# Design review: a minibinder against ribosomal protein L24

This site on eukaryotic ribosomal protein L24 posed a mixed chemical problem. Flexible lysine and arginine side chains lay among histidines, a tyrosine and a few aliphatic residues, mostly on loops, so an 83-residue helical binder had to accommodate charged and nonpolar groups together. All structures and binding outcomes below were computed, not measured.

Target sequence: MSAPLSKELREKHGVRSMPIRKDDEVSIVRGHHKGKDGKVTSVYRLKYVIHIERVTDEKANLQSVPVGIHPSKVVITKLKLDKDREAILERKGGKGKEAEKGKAAAE

Starting binder sequence: SDEELYRRVMRIIRRYVRRMLRLKREYRRRGLPESEEFYRRLSRIYERMLDRADPLIERIEDERLRSRAYIRWDRVWLWILPQ

Computed backbone of the complex, before any changes:
């Protein structure tokens, strides 16, 4: 379950998309919540749903509940980096080969 | 007109919802599990719906109507998910 990177991140890392993780920062670029951004609080990888900080709906008698967002509606604006993610970025990025493995990860 | 655009958007949504429901019925009829493959296939249909409707919704000039179209467009995914 991947989301596209922002223009800045694509230029910086040479990578078009990354698997989305908790604590990444995303911006919603499509749909009703377009223009909102925040930190990813939950990732439901099987069901293609994420929850984003402060992106909520009032459905249960004025209680705010997190809105489930489909990853195709967001772009990653800031990656939470660690050694594993930096290694992924290096393998996929640069002038190295972005073979079938890289494209499969983008899906 | 905005109303025509909105009606076209709703037709697109209904068409793709039918496709998603057909996929769900297929898996249920065959006794197949709601696996990663099932959700991937369902997601691709939803993504195509988004891509087909988005340009029309963006052409709606009335902000309230455009927002209403996007609300419907957004809610399909959560509505279609298995309970």
């Amino acid at each position: 379950m991947s989301a596209p990177l922002s223009k800045e991140l694509r230029e910086k890392h040479g990578v078009r998309s990354m698997p989305i993780r908790k604590d990444d920062e995303v911006s919603i670029v499509r749909g009703h919540h377009k223009g909102k951004d925040g930190k990813v609080t939950s990732v439901y990888r099987l069901k293609y749903v994420i929850h984003i900080e402060r992106v909520t709906d009032e459905k249960a008698n004025l209680q705010s509940v997190p809105v489930g967002i489909h990853p195709s509606k967001v772009v990653i604006t800031k990656l939470k980096l660690d050694k594993d993610r930096e290694a992924i970025l290096e393998r996929k990025g640069g002038k190295g080969k972005e073979a079938e493995k890289g494209k499969a990860a983008a899906e | 007109s905005d109303e025509e655009l909105y009606r076209r958007v709703m037709r697109i949504i209904r068409r793709y919802v039918r496709r998603m429901l057909r996929l769900k019925r297929e898996y249920r009829r065959r006794g197949l599990p709601e696996s990663e493959e099932f959700y991937r296939r369902l997601s691709r249909i939803y993504e195509r719906m988004l891509d087909r409707a988005d340009p029309l919704i963006e052409r709606i000039e009335d902000e309230r109507l455009r927002s209403r179209a996007y609300i419907r467009w957004d809610r399909v995914w959560l509505w279609i998910l298995p309970q």

## Mutant 1

Against the starting design, glutamate 36 to glutamine, tyrosine 70 to alanine and aspartate 74 to glutamate were predicted to make a far poorer binder. On helix 3, Tyr70 had rested against target Gly31 and His32, while Asp74 had bonded to the target's His32 backbone and Lys73. Glu36, on helix 2, had only grazed target Leu46. No reliable pose emerged, and no single mutation could be blamed.

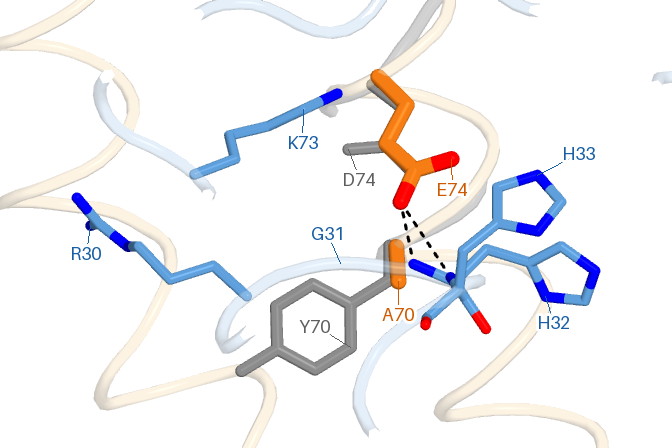
Aspartate 74 to glutamate and tyrosine 70 to alanine, with old side chains gray, new ones orange, and target residues, including Gly31, His32 and Lys73, blue. Throughout, dashed lines are the polar contacts of just the one model drawn; a bond that most other predictions lack is treated as absent in the text.

## Mutant 2

Tyrosine 39 to leucine, leucine 50 to valine and aspartate 74 to glutamate were expected to lower affinity. On helix 2, Tyr39 had covered target Leu46, Lys47 and Tyr48, and Leu50 had met target Arg30 and Lys73. The mutant could not be placed with confidence. It shared Glu74 with the first mutant, but that mutation was never tested alone.

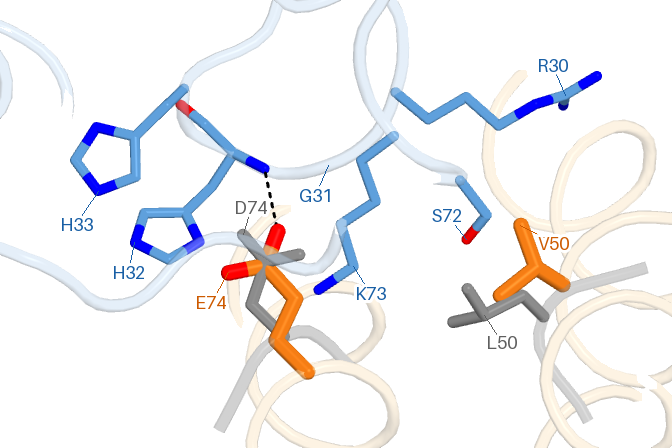
Aspartate 74 to glutamate and leucine 50 to valine, near target Arg30, His32 and Lys73.

## Mutant 3

Leucine 50 to glutamate, proline 55 to valine and tryptophan 73 to glutamate greatly improved predicted affinity. Leu50 and Trp73 had both laid nonpolar side chains against target Lys73, and both glutamates formed salt bridges with it. Glu50 also paired with target Arg30 and hydrogen-bonded to target Ser72. Binder position 55 made no lasting contact either way, though removing proline may have steadied helix 2. Charge complementarity was a plausible explanation, but the contributions were not separated. All three mutations were carried forward.

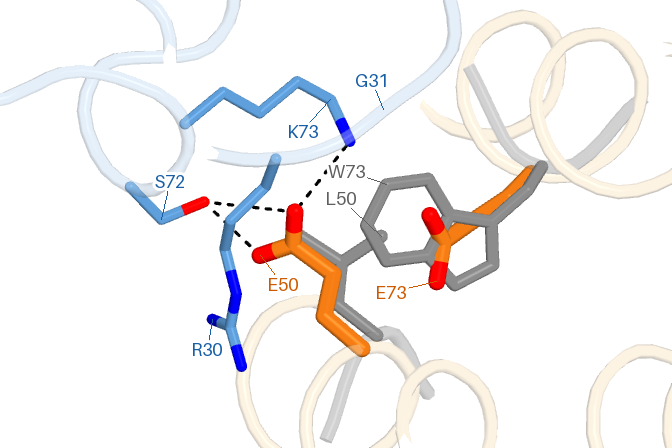
Leucine 50 to glutamate and tryptophan 73 to glutamate, near target Arg30, Ser72 and Lys73.

## Mutant 4

Modelling serine 43 to asparagine suggested poorer binding than the best design so far. This helix 2 position kept its packing against target Tyr48 and its hydrogen bond to target His70, but binder Glu50 stopped packing against target Arg30. The larger side chain may have nudged the helix.

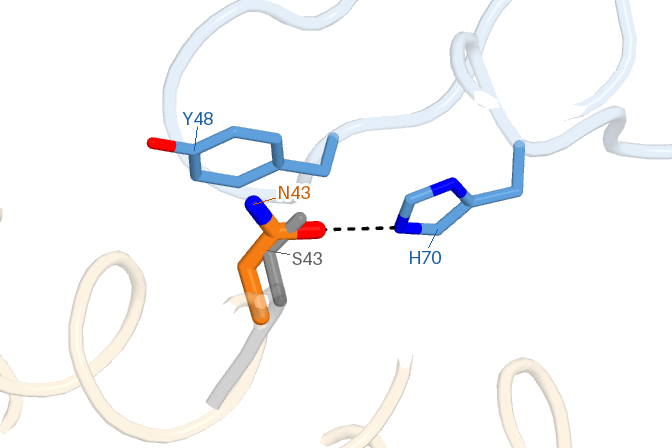
Serine 43 to asparagine, beside target Tyr48 and His70.

## Mutant 5

Against the best design so far, serine 43 to phenylalanine was predicted to make a far poorer binder. Serine had fitted against target Tyr48 and His70, whereas phenylalanine gave no dependable pose. Together with the asparagine result, this suggested little room for bulk.

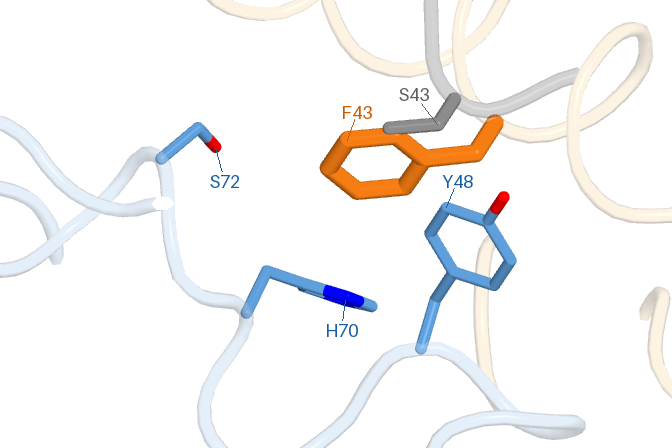
Serine 43 to phenylalanine, beside target Tyr48, His70 and Ser72.

## Mutant 6

Aspartate 51 to glutamine, on helix 2, was expected to lower affinity. Aspartate had formed a salt bridge with target Arg30, which the neutral amide scarcely reached. Binder Glu50 also lost its salt bridge and packing with that arginine, suggesting that the neighbouring acids held it cooperatively.

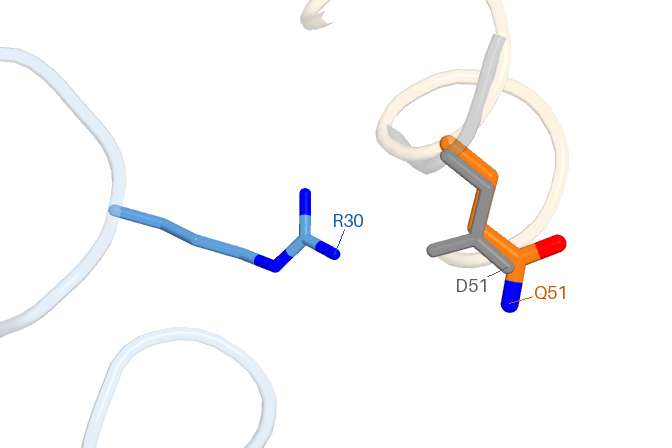
Aspartate 51 to glutamine, near target Arg30.

## Mutant 7

Aspartate 54 to serine sharply weakened predicted affinity. One turn further along helix 2, Asp54 had also paired with target Arg30. The short, uncharged serine made no persistent contact, so the lost salt bridge was the likely cause.

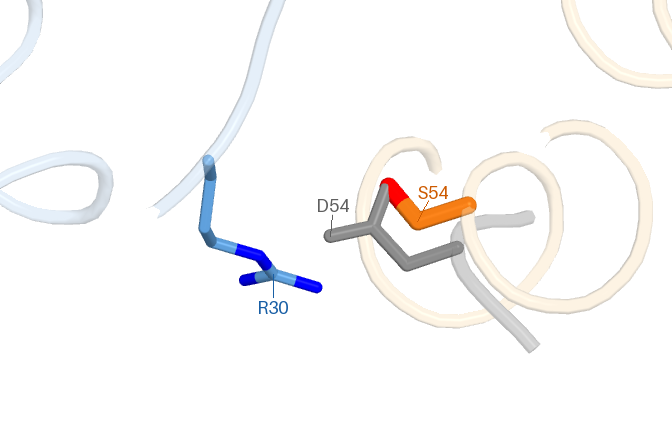
Aspartate 54 to serine, near target Arg30.

## Mutant 8

Modelling aspartate 54 to glutamate suggested poorer binding. Glutamate preserved the salt bridge to target Arg30 and added packing against it, so the contacts did not explain the decline. The penalty was milder than for serine, hinting that charge mattered and that aspartate's shorter reach fitted better.

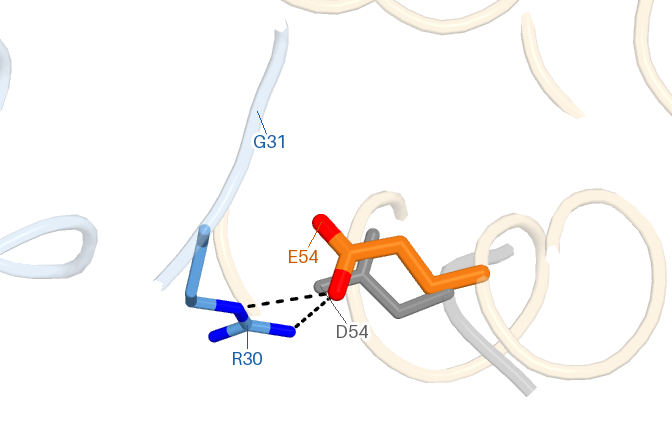
Aspartate 54 to glutamate, near target Arg30 and Gly31.

## Mutant 9

Against the best design so far, tryptophan 77 to histidine was predicted to make a much poorer binder. From helix 3, Trp77 had hydrogen-bonded to the backbone of target Lys47 and Tyr48 and packed against target Tyr48 and His70. Histidine met only target Val49, and binder Tyr39 lost contact with target Lys47. The smaller ring apparently could not span the same surface.

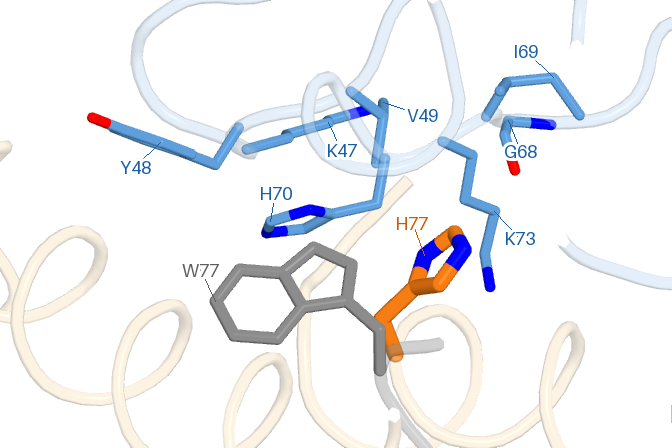
Tryptophan 77 to histidine, near target Lys47, Tyr48, Val49 and His70.

## Mutant 10

Phenylalanine 38 to leucine was expected to raise affinity. Neither residue at this helix 2 position touched the target consistently. Nearby, binder Glu36 gained packing against target Leu46, while binder Tyr39 lost it with target Lys47. These shifts offered no clear explanation, and the effect may have been indirect. Leu38 was carried forward.

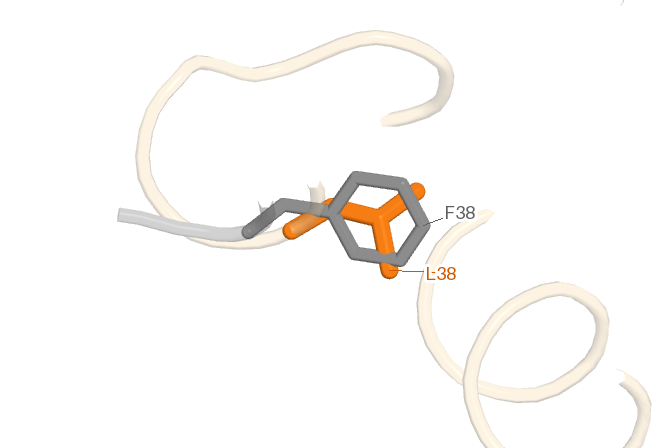
Phenylalanine 38 to leucine, with no target residue close enough to draw.

## Mutant 11

Glutamate 73 to aspartate weakened predicted affinity. In the best design so far, this helix 3 glutamate by now only brushed target Gly31 and Lys73, and aspartate retained just the faint lysine contact. Shorter reach may have reduced charge attraction, though such marginal contacts were thin evidence.

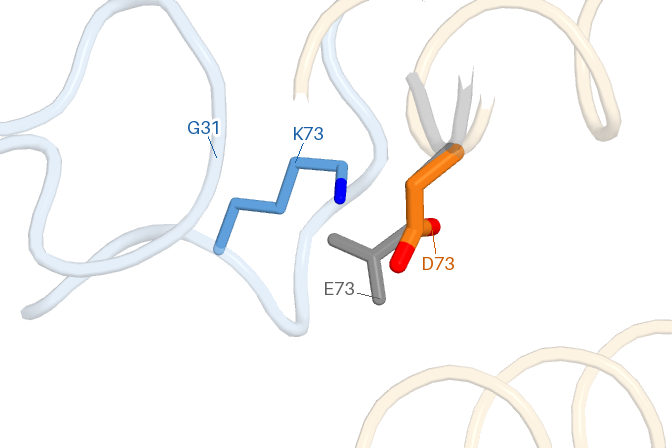
Glutamate 73 to aspartate, near target Gly31 and Lys73.

## Mutant 12

Modelling proline 82 to glutamate suggested better binding. At the end of helix 3, proline had grazed target Lys47, whereas glutamate made no lasting contact. That lysine nevertheless gained a salt bridge from binder Glu34 and regained packing from binder Tyr39, while binder Glu36 stopped packing against target Leu46. The benefit seemed indirect, perhaps from extra negative charge near a basic surface. Glu82 was carried forward.

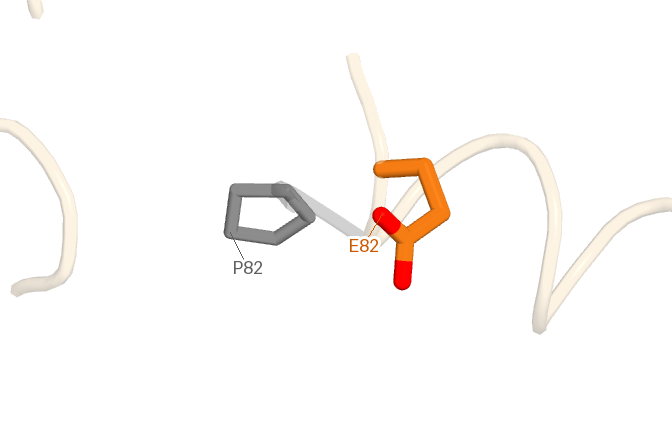
Proline 82 to glutamate, with no target residue close enough to draw.

## Mutant 13

Against the best design so far, serine 35 to aspartate was predicted to leave binding about the same. Both residues at this loop position only skimmed target Leu46. Binder Glu34 lost its salt bridge to target Lys47, suggesting that this pairing was dispensable. The mutation was not kept.

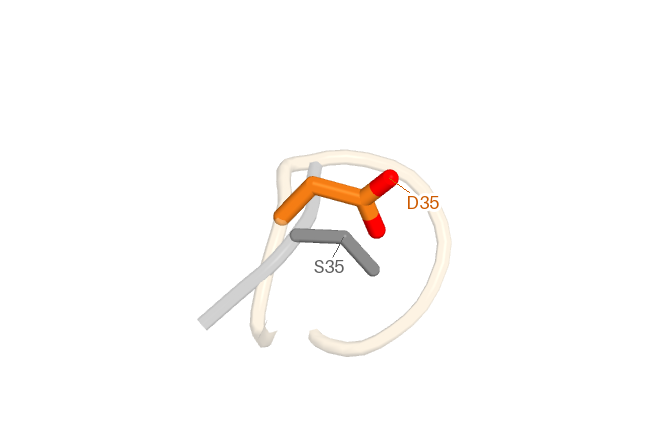
Serine 35 to aspartate, with no target residue close enough to draw.

## Mutant 14

Serine 43 to alanine was expected to leave affinity essentially intact. Alanine still lay against target Tyr48 but gave up the hydrogen bond to target His70. Since asparagine had kept that bond and fared worse, small size appeared to matter more than hydrogen bonding. Serine stayed.

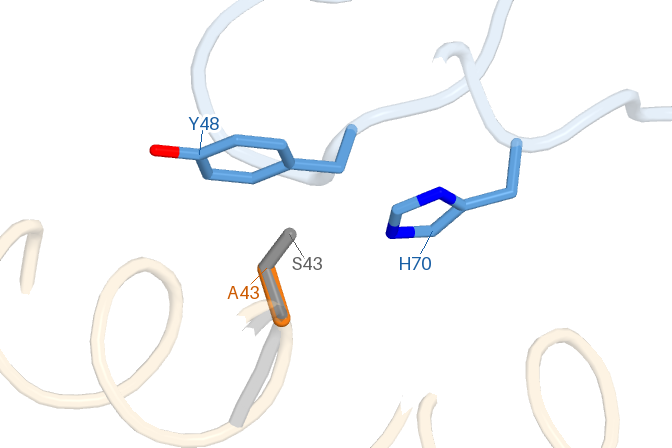
Serine 43 to alanine, beside target Tyr48 and His70.

## Mutant 15

Aspartate 74 to leucine weakened predicted affinity. Leucine still packed against target Lys73 but could supply neither the salt bridge to it nor the hydrogen bond to the target's His32 backbone. Binder Tyr46 also lost packing against that lysine. Nonpolar contact seemed a poor substitute for the carboxylate.

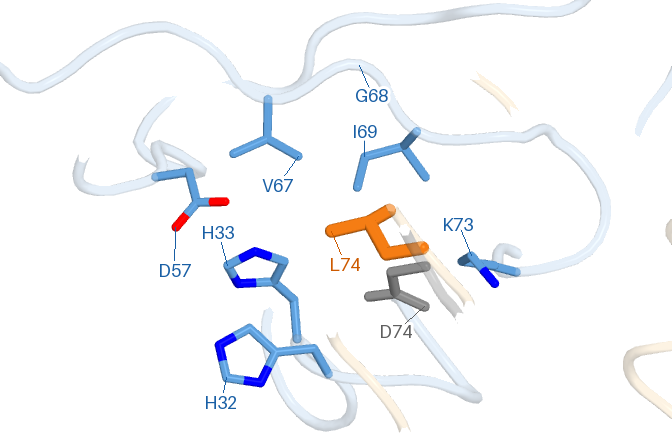
Aspartate 74 to leucine, near target His32, His33 and Lys73.

## Mutant 16

Modelling tyrosine 39 to lysine, tyrosine 46 to phenylalanine and tyrosine 70 to threonine suggested far poorer binding. Lys39 kept contact with target Tyr48 but traded packing against target Leu46 and Lys47 for a hydrogen bond to that leucine's backbone. Phe46 still lay against target His70 and Lys73 but, lacking a hydroxyl, lost the hydrogen bond to the latter. Thr70 retained contact with target Gly31 and His32.

Elsewhere, binder Glu36 gained a salt bridge with target Arg45, while binder Glu34, Glu47 and Glu50 lost interactions. The decline could not be assigned to any one tyrosine.

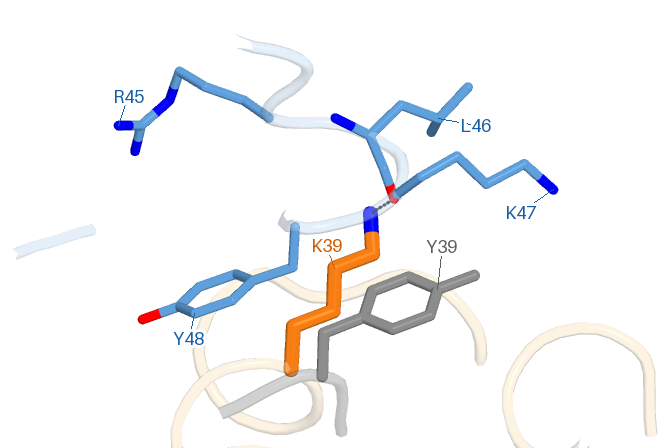
Tyrosine 39 to lysine, near target Arg45, Leu46, Lys47 and Tyr48.

## Mutant 17

Against the best design so far, arginine 40 to glutamine, aspartate 54 to methionine and glutamate 58 to lysine were predicted to make a far poorer binder. Gln40 settled against target Tyr48, which arginine had hardly reached, but Met54 and Lys58 lost the salt bridges to target Arg30 and Lys34, respectively. Binder Ser67 and Tyr70 also released target His32, although binder Asp74 gained packing there. Removing acids from helix 2 probably drove the decline, consistent with earlier results at position 54.

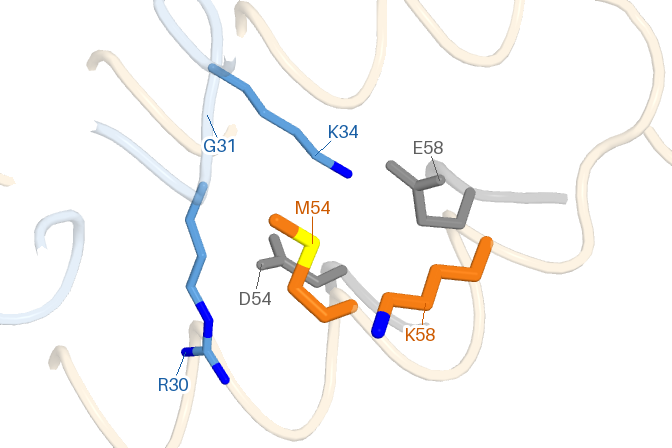
Aspartate 54 to methionine and glutamate 58 to lysine, near target Arg30 and Lys34.

## Mutant 18

Tryptophan 77 to aspartate was expected to lower affinity greatly. The indole's backbone hydrogen bonds and packing gave way to glancing contacts with target Val49, Gly68 and His70, and binder Leu78 lost its packing against target Gly68. As with histidine, the large ring seemed hard to replace, even by an acid facing a basic target.

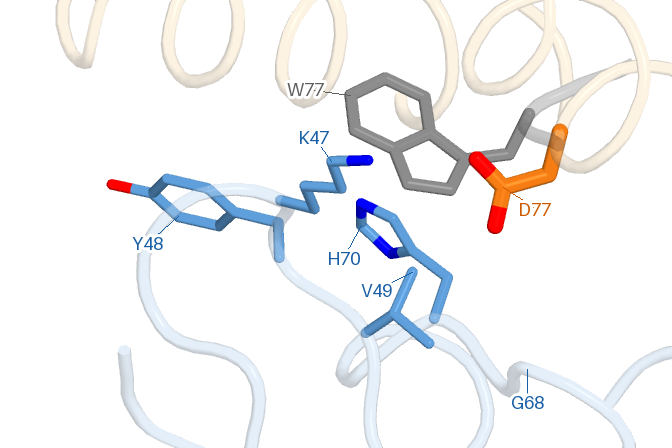
Tryptophan 77 to aspartate, near target Tyr48, Val49, Gly68 and His70.

## The final design and what the target wants

Mutant 12 was the best design overall, predicted to bind far better than the start. It carried phenylalanine 38 to leucine, leucine 50 to glutamate, proline 55 to valine, tryptophan 73 to glutamate and proline 82 to glutamate.

Final binder sequence: SDEELYRRVMRIIRRYVRRMLRLKREYRRRGLPESEELYRRLSRIYERMEDRADVLIERIEDERLRSRAYIREDRVWLWILEQ

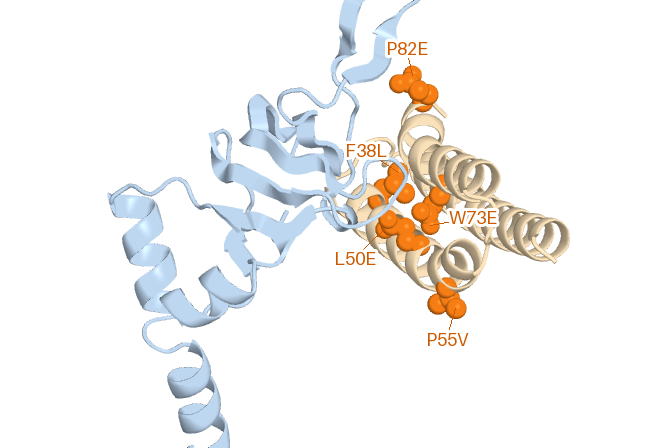
The final complex, with the target pale blue, the binder pale orange and side chains that differ from the start as orange spheres.

The predictions favored binder acids around target Arg30 and Lys73: aspartate at 51, 54 and 74, and glutamate at 50 and 73, although Glu50 was never tested alone. Length counted too, since swapping one acid for the other at 54 or 73 lowered predicted affinity.

Against target Tyr48 and His70, they favored tryptophan at binder position 77 and a small residue, serine or alanine, at 43. Support for binder Tyr39, Tyr46, Tyr70 and Glu58 came only from combined mutations, while Leu38 and Glu82 helped without steady target contact. The changes to avoid, by these predictions, were neutralizing the acids at binder positions 51, 54 or 74, adding bulk at 43, and shrinking Trp77.